A phenylalanine on a β-strand of the target, a glycosyltransferase from Holdemanella, offers its ring to an 89-residue minibinder. Around it, strands of the two proteins pair through their backbones. Every structure and outcome here comes from computation, and none from experiment.

Target sequence: MGAYDNCIILIPALQPDERLIQMIHGLHERGFHKIAVTDDGSSDDRQKYFQEVEIMGVKVIHHSKKMGKGVALRSALRLADEKIGESDFYITADCDGQYSPEDIEKVAKELLENPDCFVLGVRTYERKKVRK

Starting binder: QSKVREKPKGNGIIVIPPLNDPKLIIETIEDLVNDEEFIYEIDIVAFKKLKGPNGKKKRVIAEWAMIAAEDEDAVMTVEDEDGNEYTLR

Backbone model:
């Protein structure tokens, strides 16, 4: 019975590399064990990464072609409902190395403290003032 | 002006209350996307999955696709309990 047992992580993936595996390891280390991944039409040479995370206990659904991030997230949500079961909280994450499992945990903690809120994890950059 | 001075490189968390007002969620995200001083890349979206009453009402579902580059569109759709959709373009 862990703090995140009511949390499901949804990961849309297109053309992943070893960083997907690293993300799953980090999420497991922090107590996130309910994870659904959509392969949004990745090439054959990328299938080994999905196979590895399936061995680690992650549920994976494959699209035959790229359908887009929104469709991929819907597929992961449906997969979670079918193969993982009921949960109250859902957290999306990409696997491109820009965000850490620690960042995901910070957002999850904020959501659990404010369960009726919509919580965004963001990065902020200043726009340049000179434009064409 | 102060927004330019407070340009840290870092992750942030934005909390949008409450879930039963999807128009507020969409308006807040539109403000972020259209901010003239800052670019906000939305990396993580976290929410409670709401279940509608039996058969007649749909769950409130947040769908999101975030485009990190300035030249791409961000797309998010939120449904209320009655099935009305609110879309960020």
């Amino acid at each position: 019975m862990g703090a995140y047992d009511n949390c499901i992580i949804l990961i849309p993936a297109l053309q992943p590399d070893e960083r997907l595996i690293q993300m799953i390891h980090g999420l497991h280390e922090r107590g996130f064990h309910k994870i659904a991944v959509t392969d949004d039409g990745s090439s054959d040479d990328r299938q080994k990464y999905f196979q590895e995370v399936e061995i680690m206990g992650v549920k994976v659904i494959h699209h035959s072609k790229k359908m887009g991030k929104g469709v991929a997230l819907r597929s992961a949500l449906r997969l979670a409902d079918e193969k993982i079961g009921e949960s109250d909280f859902y957290i999306t994450a990409d696997c491109d190395g820009q965000y850490s499992p620690e960042d995901i945990e910070k957002v999850a903690k904020e959501l659990l403290e404010n369960p009726d809120c919509f919580v965004l994890g963001v990065r902020t950059y200043e726009r340049k003032k000179v434009r064409k | 002006q102060s927004k330019v001075r407070e340009k840290p490189k870092g992750n942030g968390i934005i909390v949008i209350p409450p879930l039963n007002d999807p128009k507020l969620i969409i308006e807040t995200i539109e403000d972020l996307v259209n901010d003239e001083e800052f670019i906000y890349e939305i990396d993580i979206v976290a929410f409670k999955k709401l279940k509608g009453p039996n058969g007649k009402k749909k769950r409130v579902i947040a769908e999101w696709a975030m485009i990190a580059a300035e030249d791409e569109d961000a797309v998010m759709t939120v449904e209320d309990e009655d099935g009305n959709e609110y879309t960020l373009r």

That ring is the target's F118. Each variant is compared with the template, the best design so far. Replacements are always in the binder, and every contact names the binder's side first.

## Positions 45 and 46

Q: On the binder's third strand, V45 touches target F118 and L120, and A46 touches I91 and L111. Does V45→A/A46→V leave predicted binding intact?

A: No, it impairs it. Both positions lose their backbone hydrogen bonds and only graze the target. Shifting bulk between these neighbours may unseat the strand.

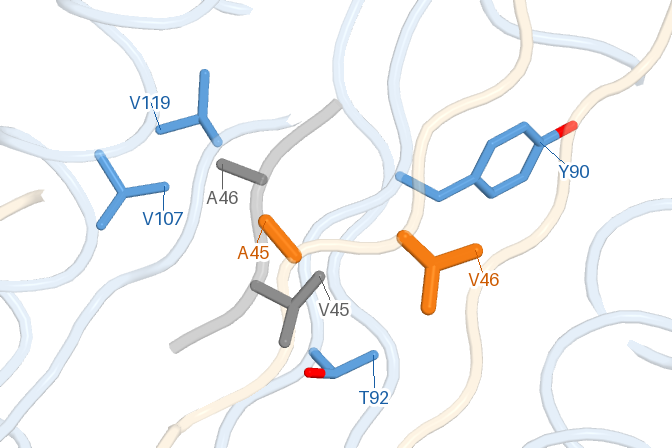
V45→A/A46→V near target Y90, T92 and V119, with the old binder overlaid on the new pose, old side chains gray, new ones orange and target residues blue. Here and below, any dashes link polar atoms that lie close in one sampled model; the text follows the consensus of the predictions, so the two can differ.

## Positions 38 and 58

Q: Strand residue F38 rests on target T124 and E126; helix residue K58 has no steady partner. Is predicted binding stronger or weaker with F38→K/K58→I?

A: Much stronger, and this becomes the template. K38 keeps T124, while I58 and binder I61 now meet target F118. Covering that ring with hydrocarbon plausibly helps, though the replacements cannot be credited separately.

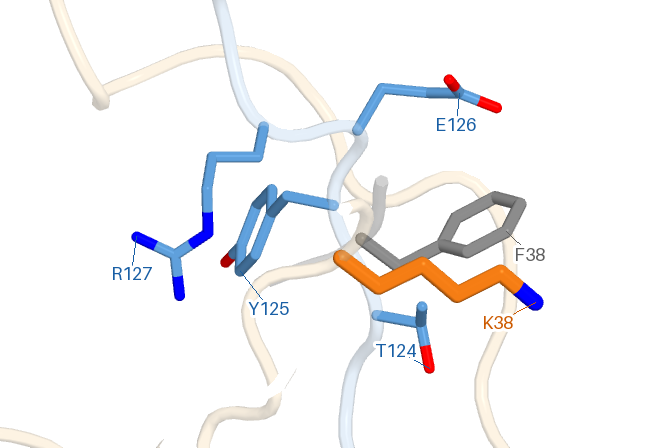
F38→K beside target T124, E126 and R127.

## Positions 16 and 43

Q: On the binder's strands, I16 contacts target F118 and L120, and D43 forms a salt bridge with R123. Does I16→F/D43→E make the binder stick better in the model?

A: No, predicted binding is worse. F16 keeps the same partners, but E43 loses the bridge and approaches target D94 and D96. The longer acid may trade attraction for repulsion.

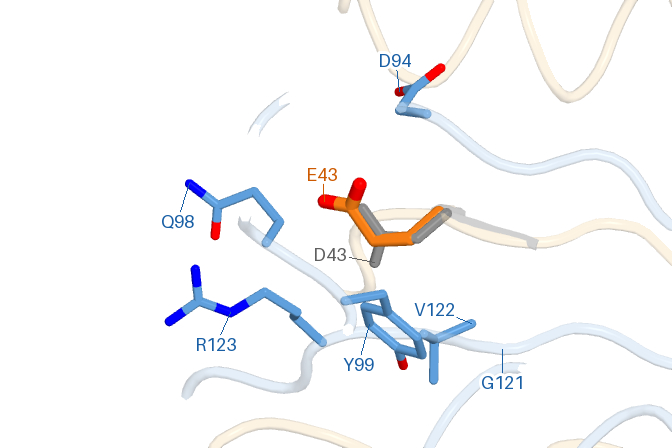
D43→E near target D94, Y99 and R123.

## Positions 41 and 47

Q: Along the third strand, E41 bridges to target R123 and touches Y125, while F47 lies against Y90 and F118. Any predicted benefit from E41→S/F47→Y?

A: None; it is a large liability. Y47 keeps both aromatic partners, but S41 retains only its backbone bond. Serine's lack of reach and charge may account for part of the loss.

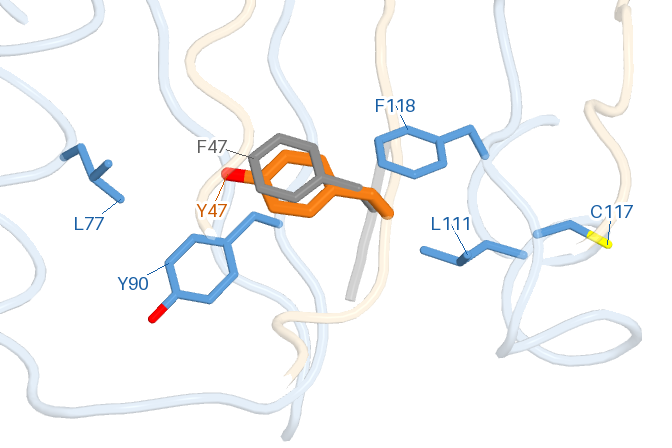
F47→Y beside target Y90 and F118.

## Positions 8 and 39

Q: Strand residues P8 and I39 both touch target Y125, and I39 also reaches R127. Does P8→M/I39→W raise predicted binding?

A: It doesn't; it lowers it sharply. W39 keeps its partners, but M8 has no lasting contact, and binder I58 and I61 leave target F118. The changes apparently disturb packing elsewhere.

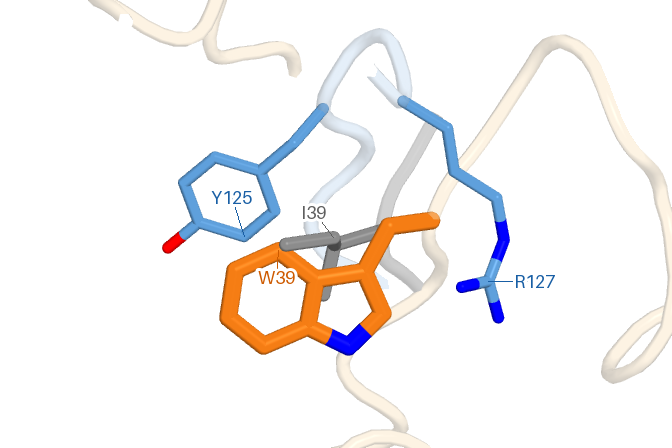
I39→W beside target Y125 and R127.

## Positions 47 and 58

Q: F47 and I58 both lean on target F118, and F47 also on Y90. Is complex formation predicted to be favoured or disfavoured by F47→V/I58→Y?

A: Strongly disfavoured. V47 keeps its backbone bond to Y90 but no longer packs against it, and Y58 loses F118. Valine seems too short to span both rings.

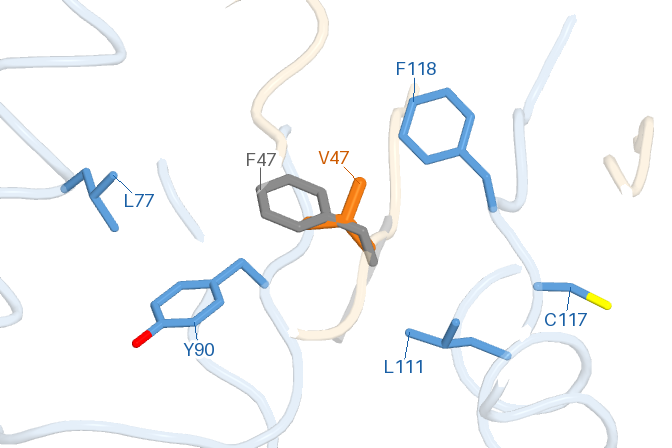
F47→V near target Y90 and F118.

## Positions 29 and 47

Q: I29, in the first helix, brushes target F118 and L120; F47 touches Y90 and F118. Does predicted binding survive I29→L/F47→Y intact?

A: No, it is impaired. Both positions keep their contacts, although binder I58 slips off target F118. Tyrosine's hydroxyl may suit this greasy patch poorly, but it is never tested alone.

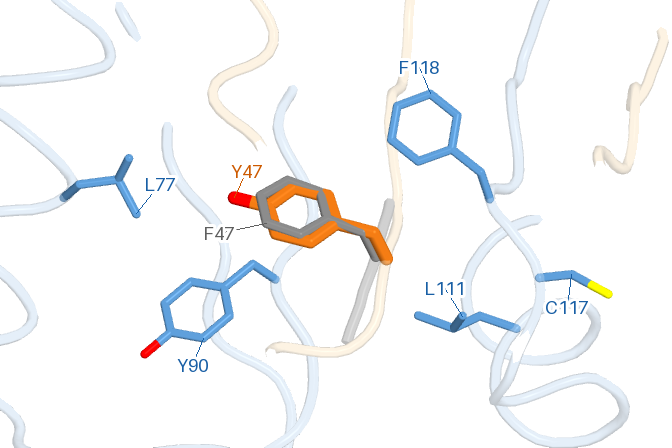
F47→Y near target L77, Y90 and F118.

## Positions 45 and 46 again

Q: V45 and A46 hydrogen-bond to target T92 and V119, with their side chains against F118 and I91 respectively. With V45→W/A46→W, is predicted binding stronger or weaker?

A: Far weaker, and the model cannot place the binder reliably, so new contacts are unknown. Adjacent indole rings probably cannot fit where the backbones come so close.

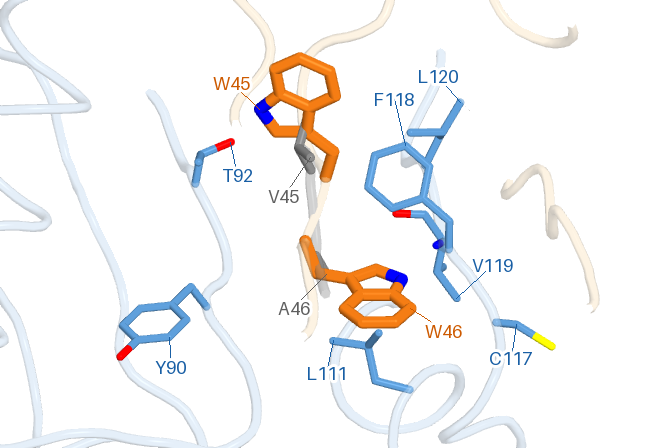
V45→W/A46→W with target T92, F118, V119 and L120.

## Positions 6 and 25

Q: Strand residue E6 skims target Y125, E126 and K128; helix residue I25 sits on F118. Is E6→T/I25→Y expected to make the binder stick better?

A: No, much worse. T6 only skims Y125, and Y25 abandons F118, merely brushing D116. The larger ring may not fit isoleucine's niche.

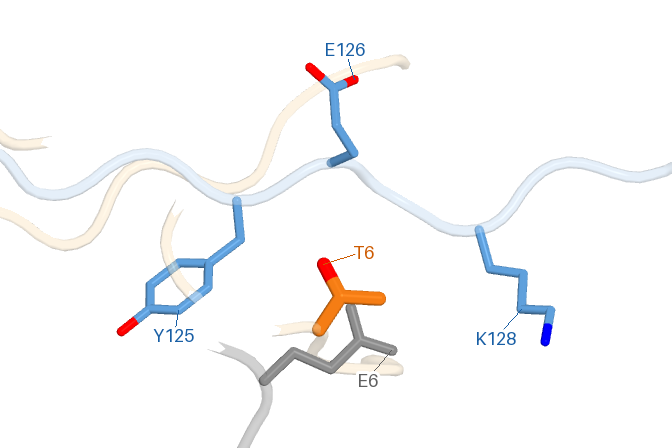
E6→T near target Y125, E126 and K128.

## Positions 37 and 46

Q: Loop residue E37 pairs its backbone with target R127, and A46 nestles against I91 and L111. Does the model see any benefit in E37→D/A46→S?

A: None; the predicted cost is large. D37 keeps its bond. S46 adds a hydrogen bond to the backbone of target V119 but loses the nonpolar packing, probably a poor exchange.

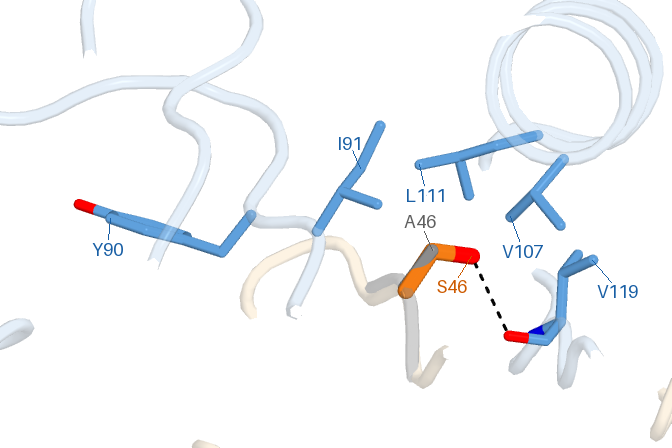
A46→S among target I91, L111 and V119.

## Positions 36 and 40

Q: Loop residue E36 hardly reaches target R127, and strand residue Y40 rests on T124. Does E36→Y/Y40→F raise computed binding?

A: It doesn't; it lowers it greatly. Y36 stays peripheral and F40 adds target V122, while binder L19 loses its hold on target D116. The local contacts do not explain so large a drop.

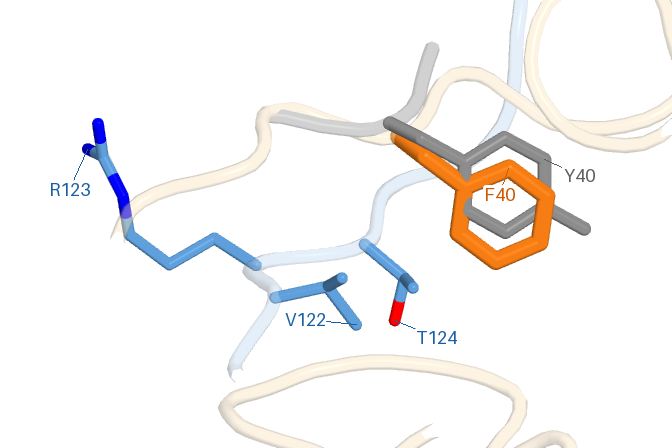
Y40→F beside target V122 and T124.

## Positions 14 and 47

Q: I14, on the second strand, touches target V122, and F47 spans Y90 and F118. Does the model favour or disfavour complex formation with I14→W/F47→V?

A: It strongly disfavours it. W14 adds packing on target L120, but V47 again loses packing on Y90. That repeated loss suggests a ring is useful here, although tryptophan may share the blame.

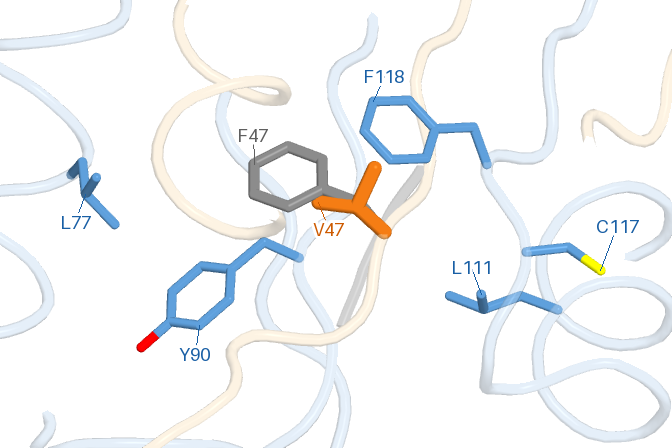
F47→V with target L77, Y90 and F118.

## Positions 25 and 49

Q: I25 touches target F118, while loop residue K49 bridges to D81, bonds to the D88 backbone and lies on Y90. Does I25→M/K49→Y leave modelled binding intact?

A: No, it badly impairs it. M25 only grazes F118, and Y49 keeps just Y90. Removing a positive charge beside the target's acids is a likely contributor.

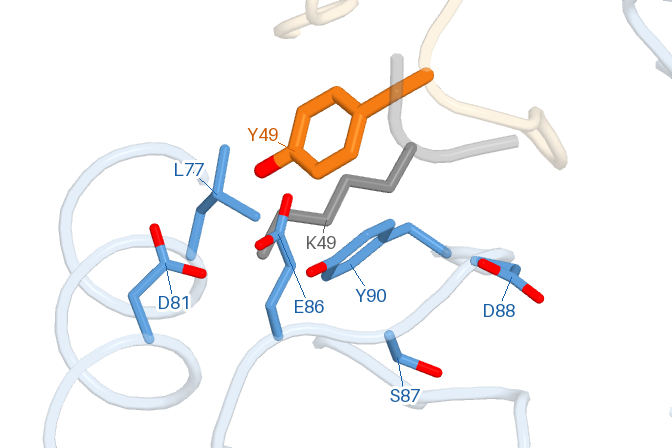
K49→Y near target D81, D88 and Y90.

## Positions 17 and 68

Q: P17, on the second strand, touches target C117; helix residue A68 has no regular partner. Is predicted binding stronger or weaker after P17→I/A68→V?

A: Stronger, and this is the new template. V68 still has no partner, but I17 packs on target F118 and pairs with its backbone. Binder I13 takes over G12's bond to target V122, suggesting that the strand slides by a residue. Unlike proline, isoleucine has a backbone NH to donate, which may permit this pairing.

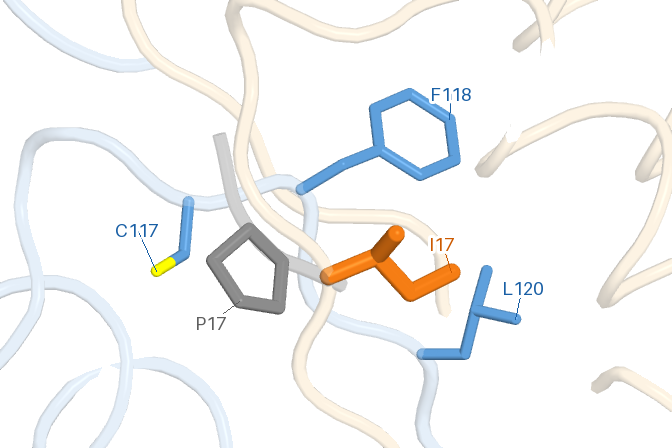
P17→I beside target C117, F118 and L120.

## Positions 38 and 45

Q: K38 now touches target E126, and V45 contacts F118 and L120. Should we expect K38→R/V45→Q to make the binder stick better?

A: No, predicted binding is much worse. R38 hydrogen-bonds to target T124 and Q45 keeps valine's contacts, but binder I58 leaves target F118. A polar amide may sit badly in this hydrophobic cluster.

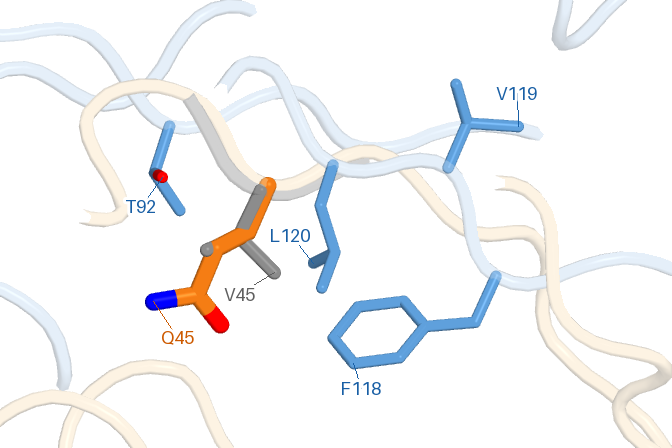
V45→Q among target T92, F118 and L120.

## Positions 9 and 16

Q: Loop residue K9 just brushes target Y125, and I16 now lies against N114 and C117. Any predicted benefit from K9→L/I16→F?

A: Yes, a predicted benefit, and both are kept. L9 packs on target Y99 and K106, F16 adds E110 and V119, and binder K7 gains a salt bridge to E110. The earlier variant containing F16 fared worse, but it also carried E43, and position 16 then faced F118. The ring may suit its new surroundings better, though L9 could be responsible.

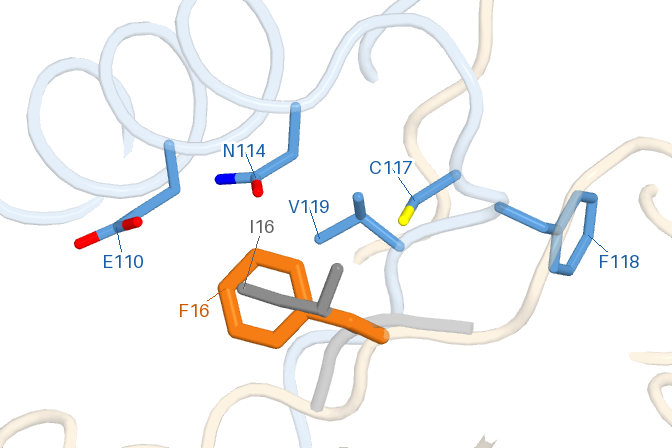
I16→F among target E110, N114, C117 and V119.

## What the target asks for

The best design carries K9→L/I16→F/P17→I/F38→K/K58→I/A68→V. It is predicted to bind far better than the start, with a confidently modelled interface.

Final binder: QSKVREKPLGNGIIVFIPLNDPKLIIETIEDLVNDEEKIYEIDIVAFKKLKGPNGKKIRVIAEWAMIVAEDEDAVMTVEDEDGNEYTLR

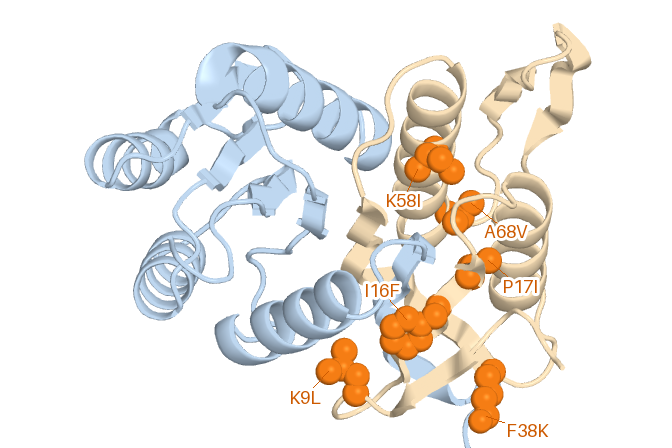
The final complex, target pale blue and binder pale orange, with side chains that differ from the start as orange spheres.

Because replacements come in pairs, preferences at single positions remain inferences. The predictions favor backbone pairing along binder residues 13–19 and 37–49, with a strand-forming residue such as isoleucine at 17. They favor hydrophobic cover for target F118, from binder I25, V45, F47 and I58, with phenylalanine at 47 also reaching target Y90. Position 46 does best as a small, nonpolar alanine, while L9 and F16 extend the packing in the final arrangement.

At the edges, the predictions favor keeping binder E41 and the short D43 near target R123, and K49 beside target D81. They disfavour bulky or polar side chains at 45 and 46, valine or tyrosine at 47, tyrosine at 25 or 58, and a longer acid reaching toward target D94 and D96.